Engineer: A loop lysine stands beside a hydrophobic patch on our target, pig liver fatty acid-binding protein. The binder is an antibody Fv, numbered sequentially along each chain.

Target: MNFSGKYQVQSQENFEAFMKAVGLPDELIQKGKDIKGTSEIVQNGKHFKLTITTGSKVVQNEFTLGEECEMETLTGEKVKTVVQLEGDNKLVTTFKGIKSVTELNGDIITSTMTLGDIVFKRISKRI

Starting design: VH: QVQLVQSGAEVKKPGASVKVSCKAFGYTFTAYYMHWVRQAPGQGLEWVGWIFPEDGETNYAQKFQGRVTMTRDTSISTAYMELSRLRSDDTAVYYCARDFPLSNGLGIWGQGTMVTVSS VL: DIQMTQSPSSVSASVGDRVTIACRASESISKYLNWYQQRPGKAPQLLIYAATYLHSGVPSRFSGSGSGTDFTLTINSLQPEDFATYYCQQYYDDSYTFGGGTKLEIK

Analyst: Every structure and binding effect here is predicted, and none is measured. That lysine, target K96, meets heavy-chain Y33, D99 and N104. Heavy-chain P101 and L102, in CDR-H3, cover the patch of target V22, F95, I98 and L115, while light-chain Y32 and Y91 lie against target E77.

Engineer: Is heavy-chain D99E/F100W/N104S with light-chain H55Y likely to strengthen binding?

Analyst: No, it probably weakens it. Heavy-chain E99 and S104 still bond to target K96, but heavy-chain P101 loses its backbone hydrogen bond there. The bulkier tryptophan trades target V22 for A21, and light-chain Y55 makes no lasting contact.

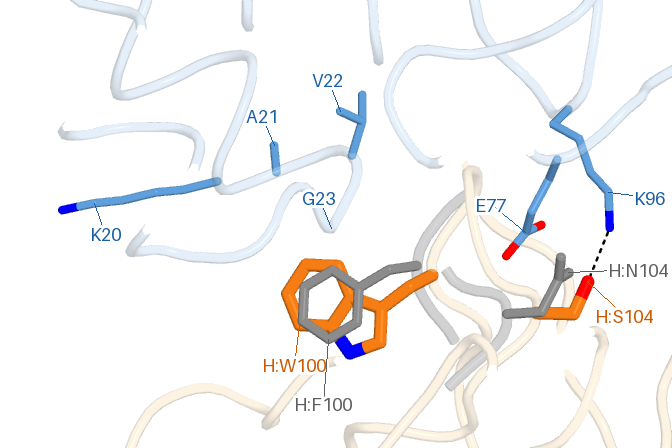
Heavy-chain F100W/N104S near target A21, V22 and K96, with old side chains gray, new ones orange and target residues blue. Dashes in these pictures mark polar contacts in a single prediction; only those that persist from model to model count as bonds in the text.

Engineer: What does heavy-chain Y32K/F100L with light-chain K31G/Y32D do to binding strength?

Analyst: Predicted strength falls sharply, and no reliable pose emerges. The replaced aromatics lay on target L115, V22 and E77, and the replaced lysine bonded to target T75. The new aspartate might also repel target E77.

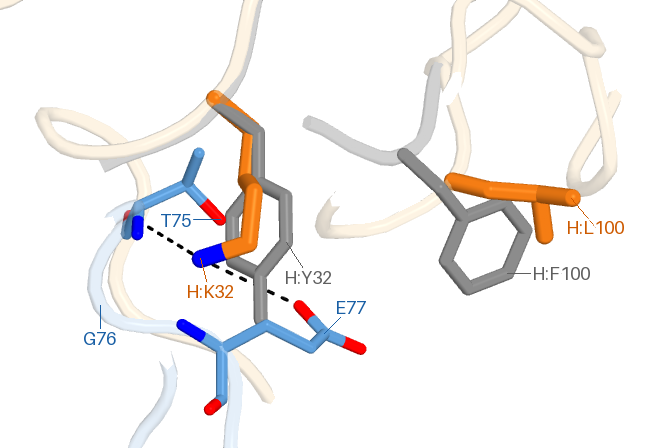
Heavy-chain Y32K/F100L near target T75, G76 and E77, with the old binder overlaid on the new pose.

Engineer: Does heavy-chain T28S/F100I improve recognition of the target?

Analyst: No, predicted recognition is about the same, so the start stays. Serine keeps touching target G116 but drops the bond to D117, and isoleucine only grazes target V22 and G23. The salt bridge to target K96 goes, perhaps offset by new hydrogen bonds to T75 and E77.

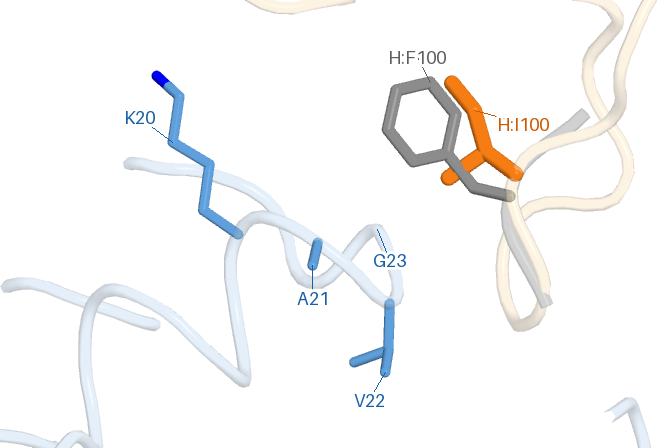
Heavy-chain F100I beside target A21, V22 and G23.

Engineer: Should I expect heavy-chain D99E with light-chain Y32K to boost binding?

Analyst: Yes, a boost is likely, and this becomes the best design so far. In CDR-L1, a ring resting on target E77 gives way to a lysine that forms a salt bridge with it. The longer heavy-chain acid keeps its bridge to target K96. Matching both charges plausibly helps, though neither edit is isolated.

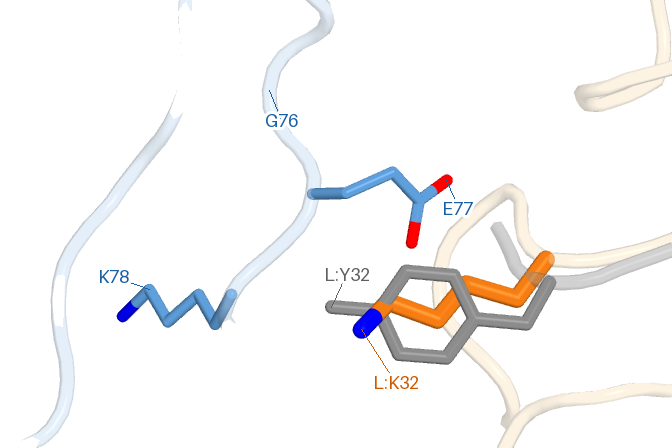
Light-chain Y32K beside target G76, E77 and K78.

Engineer: Is heavy-chain A31I/E99D/F100A with light-chain K32Y likely to strengthen binding?

Analyst: No, it probably weakens it greatly. The pose shifts, and the salt bridges to target K96 and E77 disappear. Alanine scarcely reaches target A21 through G23, where phenylalanine lay, and isoleucine's new contact with target L115 apparently cannot compensate.

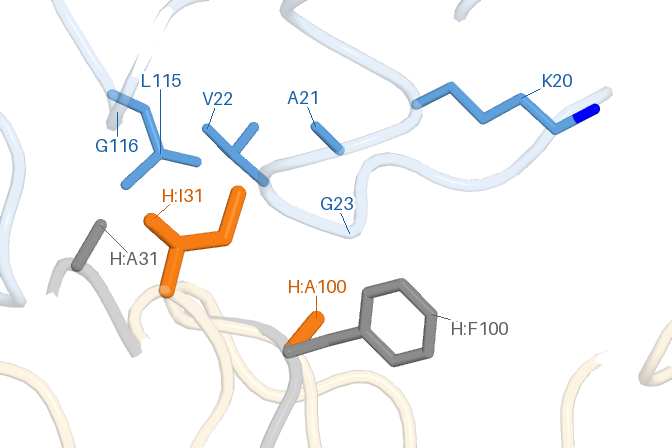
Heavy-chain A31I/F100A near target V22, G23 and L115.

Engineer: How does heavy-chain A31K/P101W affect binding strength?

Analyst: It is predicted to drop steeply, with no dependable pose. The alanine sat near target K96, and the proline rested on target V22 and L115. Repulsion from lysine and crowding by tryptophan are both possible.

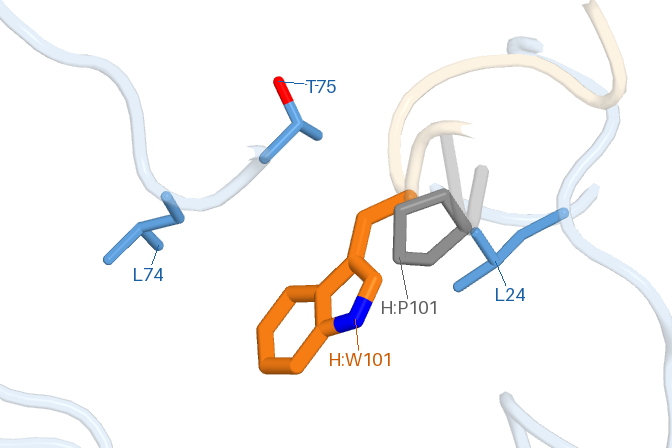
Heavy-chain P101W near target L24, L74 and T75, with the old binder overlaid on the new pose.

Engineer: Does heavy-chain T28I/E99D/F100L/N104S improve recognition?

Analyst: No, predicted recognition worsens. The shorter aspartate loses target K96, although serine keeps a hydrogen bond to it. Leucine touches target G23 but gives up A21 and V22, while isoleucine adds contact with target D117.

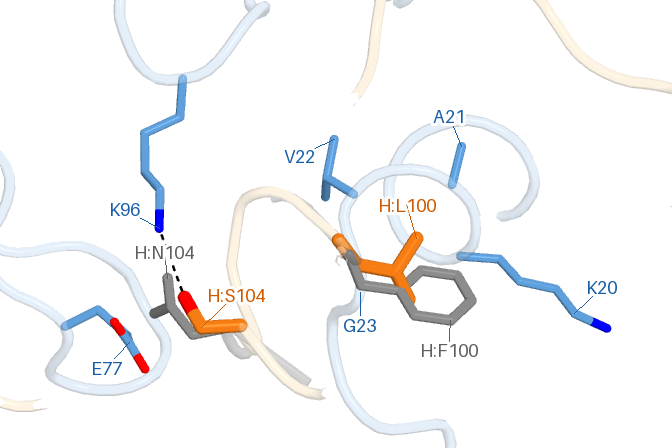
Heavy-chain F100L/N104S near target V22, G23 and K96.

Engineer: Should I expect a boost from heavy-chain S103P with light-chain H55Y?

Analyst: No, expect little change, and neither edit is kept. The serine lay against target G23, whereas proline only skims that loop. Light-chain position 55 has no stable contact either way, and gains and losses elsewhere seem to cancel.

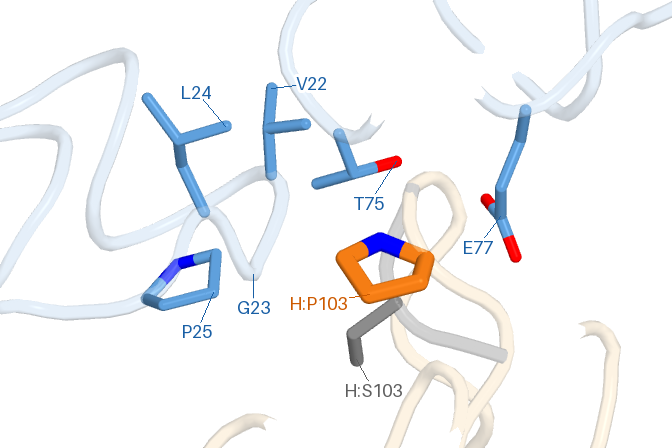
Heavy-chain S103P near target G23, P25 and T75.

Engineer: Is heavy-chain A31Y/P101F/S103N with light-chain Y91R likely to strengthen binding?

Analyst: No, it probably weakens it severely, and the pose is uncertain. All the heavy-chain edits add bulk, including where proline fitted against target V22 and L115. Arginine could in principle pair with target E77, but it replaces a tyrosine already hydrogen-bonded there.

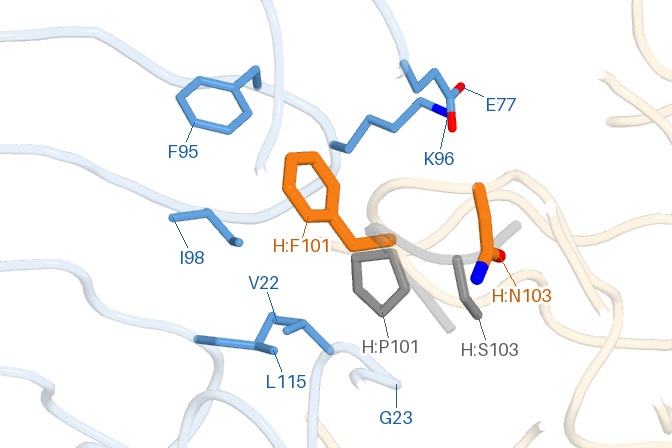
Heavy-chain P101F/S103N near target V22, G23, K96 and L115.

Engineer: What is the impact of heavy-chain Y33R/F100V?

Analyst: Predicted binding strength increases slightly, making this the best design so far. Arginine lies against target K96 as tyrosine did, despite their like charges, and valine largely gives up phenylalanine's contacts with target A21 through G23. Those changes don't explain the gain, though heavy-chain P101 regains its backbone bond to target K96.

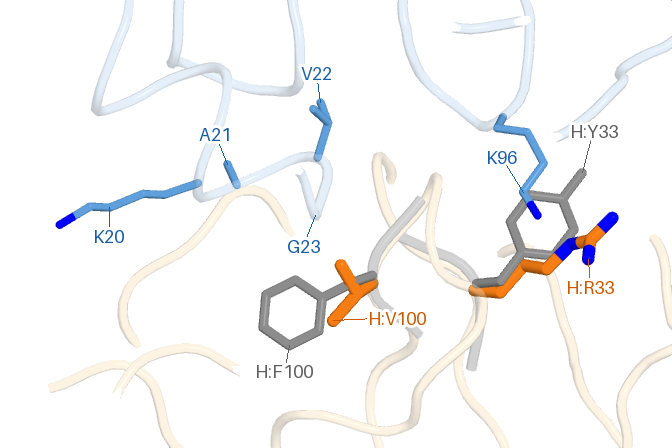
Heavy-chain Y33R/F100V near target V22, G23 and K96.

Engineer: Does heavy-chain A31I/E99D/V100I/N104Y improve recognition?

Analyst: No, predicted recognition is far worse, with no trustworthy pose. Heavy-chain E99 and N104 both held target K96, so shortening one and enlarging the other may disrupt that grip. The isoleucines replace residues that hardly met the target.

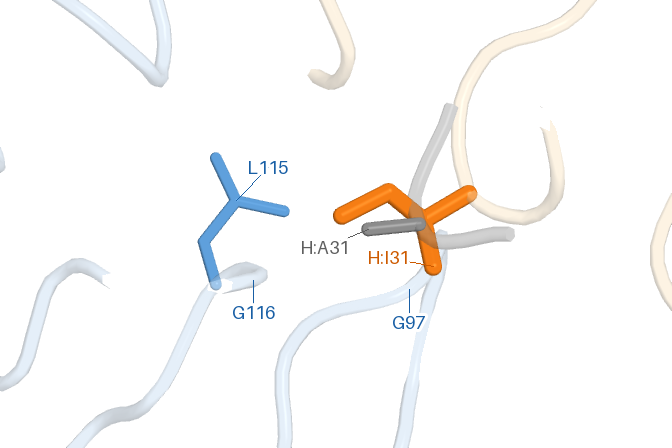
Heavy-chain A31I beside target G97, L115 and G116.

Engineer: Should I expect heavy-chain P101L with light-chain S56K to boost binding?

Analyst: No, expect a large decline, and the binder cannot be placed reliably. The variant removes the serine bonded to target D26 and the proline on target V22 and L115, whose rigid ring may hold CDR-H3 in shape.

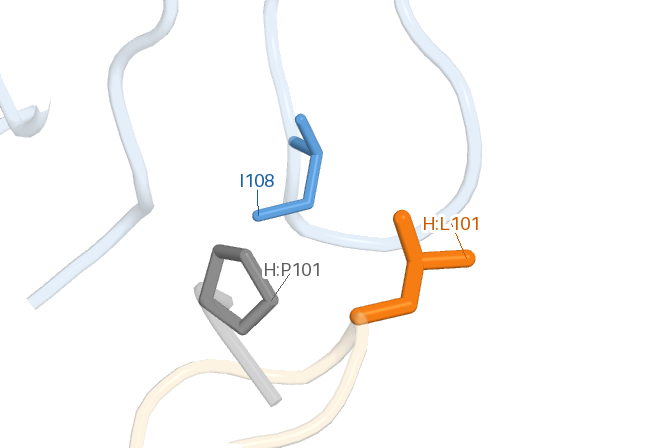
Heavy-chain P101L near target I108, with the old binder overlaid on the new pose.

Engineer: Is heavy-chain R33D with light-chain K32A likely to strengthen binding?

Analyst: No, it probably weakens it greatly. Aspartate looks a better partner for target K96 than arginine, yet hardly reaches it. Alanine touches target G76 but forfeits the salt bridge to E77, which now lies near the like charge of heavy-chain E99.

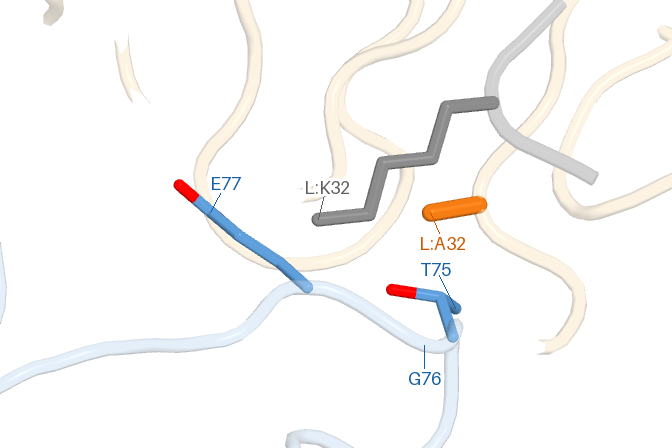
Light-chain K32A beside target T75, G76 and E77.

Engineer: How does heavy-chain V100Q/S103P/N104S with light-chain Y96W affect binding strength?

Analyst: Predicted strength increases, and this becomes the best design so far. Glutamine settles on target G23 and proline on target T75, where their predecessors made only glancing contact with the site. Serine preserves the hydrogen bond to target K96, and tryptophan has no lasting contact. A closer fit of CDR-H3 may be the reason, but no single edit earns the credit.

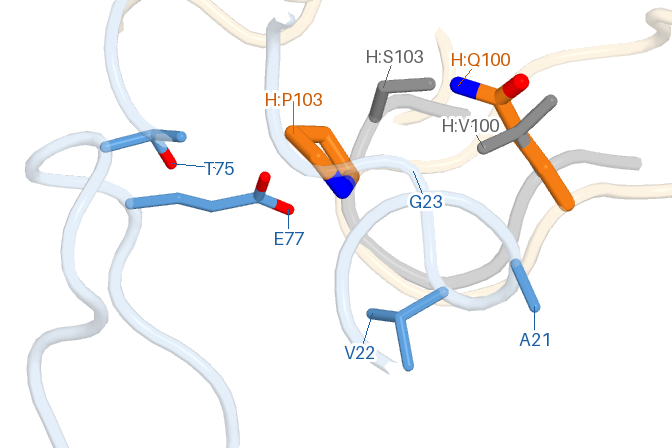
Heavy-chain V100Q/S103P near target G23, T75 and E77.

Engineer: Does heavy-chain A31Y/L102F with light-chain Y53L/S56A improve recognition?

Analyst: No, predicted recognition worsens sharply, leaving the pose unresolved. Heavy-chain L102 nestled among target V22, T73, F95 and I98, where phenylalanine may not fit. Light-chain Y53 covered target P25, L28 and T75. The other edited positions were only marginally in contact.

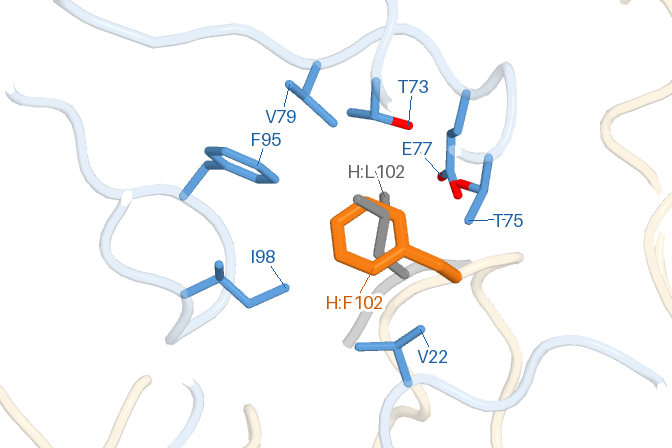
Heavy-chain L102F with target V22, T73, F95 and I98.

Engineer: Should I expect heavy-chain R33Y/E99Q to boost binding?

Analyst: No, expect a steep decline. Tyrosine still rests on target K96, but neutral glutamine cannot keep the salt bridge, and heavy-chain P101 lets go of that lysine too. The lost charge pair is a plausible cause, though an earlier variant shed that bridge without a net predicted cost.

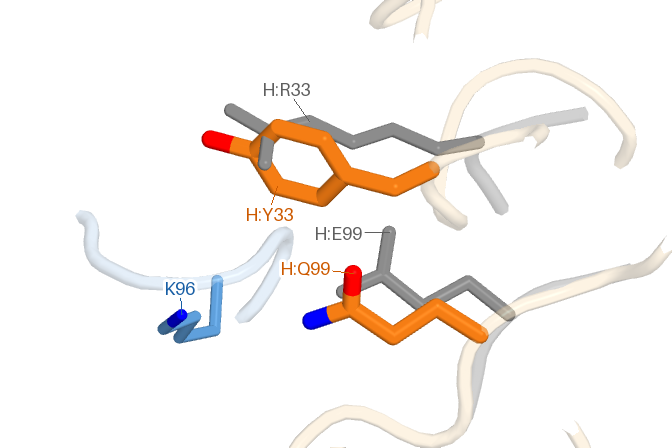
Heavy-chain R33Y/E99Q beside target K96.

Engineer: Is heavy-chain A31T/R33Q/P103H with light-chain Y49W likely to strengthen binding?

Analyst: No, it probably weakens it severely, and no clear pose remains. Light-chain Y49, a framework residue, bonded to the backbone of target G23, and tryptophan lacks its hydroxyl. Heavy-chain R33 and P103 lay on target K96 and T75, so several losses could contribute.

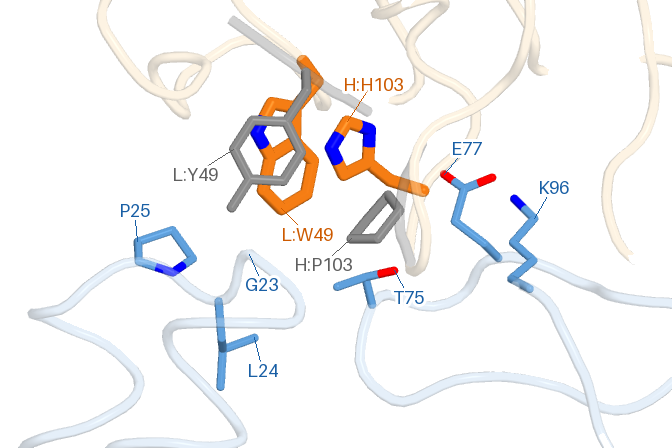
Light-chain Y49W and heavy-chain P103H near target G23, P25 and T75.

Engineer: Which design is best overall?

Analyst: The one carrying heavy-chain Y33R/D99E/F100Q/S103P/N104S and light-chain Y32K/Y96W. It is predicted to bind far better than the start, with a confidently modelled interface.

Final design: VH: QVQLVQSGAEVKKPGASVKVSCKAFGYTFTAYRMHWVRQAPGQGLEWVGWIFPEDGETNYAQKFQGRVTMTRDTSISTAYMELSRLRSDDTAVYYCAREQPLPSGLGIWGQGTMVTVSS VL: DIQMTQSPSSVSASVGDRVTIACRASESISKKLNWYQQRPGKAPQLLIYAATYLHSGVPSRFSGSGSGTDFTLTINSLQPEDFATYYCQQYYDDSWTFGGGTKLEIK

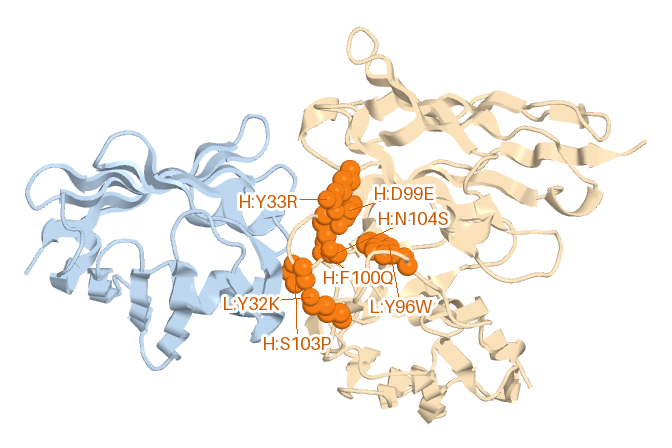
The whole final complex, with the target pale blue, the binder pale orange and side chains that differ from the start as orange spheres.

Engineer: What does this target want from a binder?

Analyst: The predictions favor opposite charges that can reach their partners: glutamate at heavy-chain 99 for target K96, and lysine at light-chain 32 for target E77. A small polar residue at heavy-chain 104 adds a hydrogen bond to target K96. On the hydrophobic patch they favor compact, nonpolar heavy-chain P101 and L102, flanked by tyrosines at heavy-chain 32 and light-chain 49, 53 and 91. Heavy-chain 100 need not be aromatic, since valine and glutamine both appear in improved variants.

Because the edits come in groups, the cautions are inferences. The predictions argue against shortening or neutralizing heavy-chain E99, removing light-chain K32, or adding bulk at heavy-chain 102. Every variant that enlarges heavy-chain A31 or replaces heavy-chain P101 is predicted to bind far worse.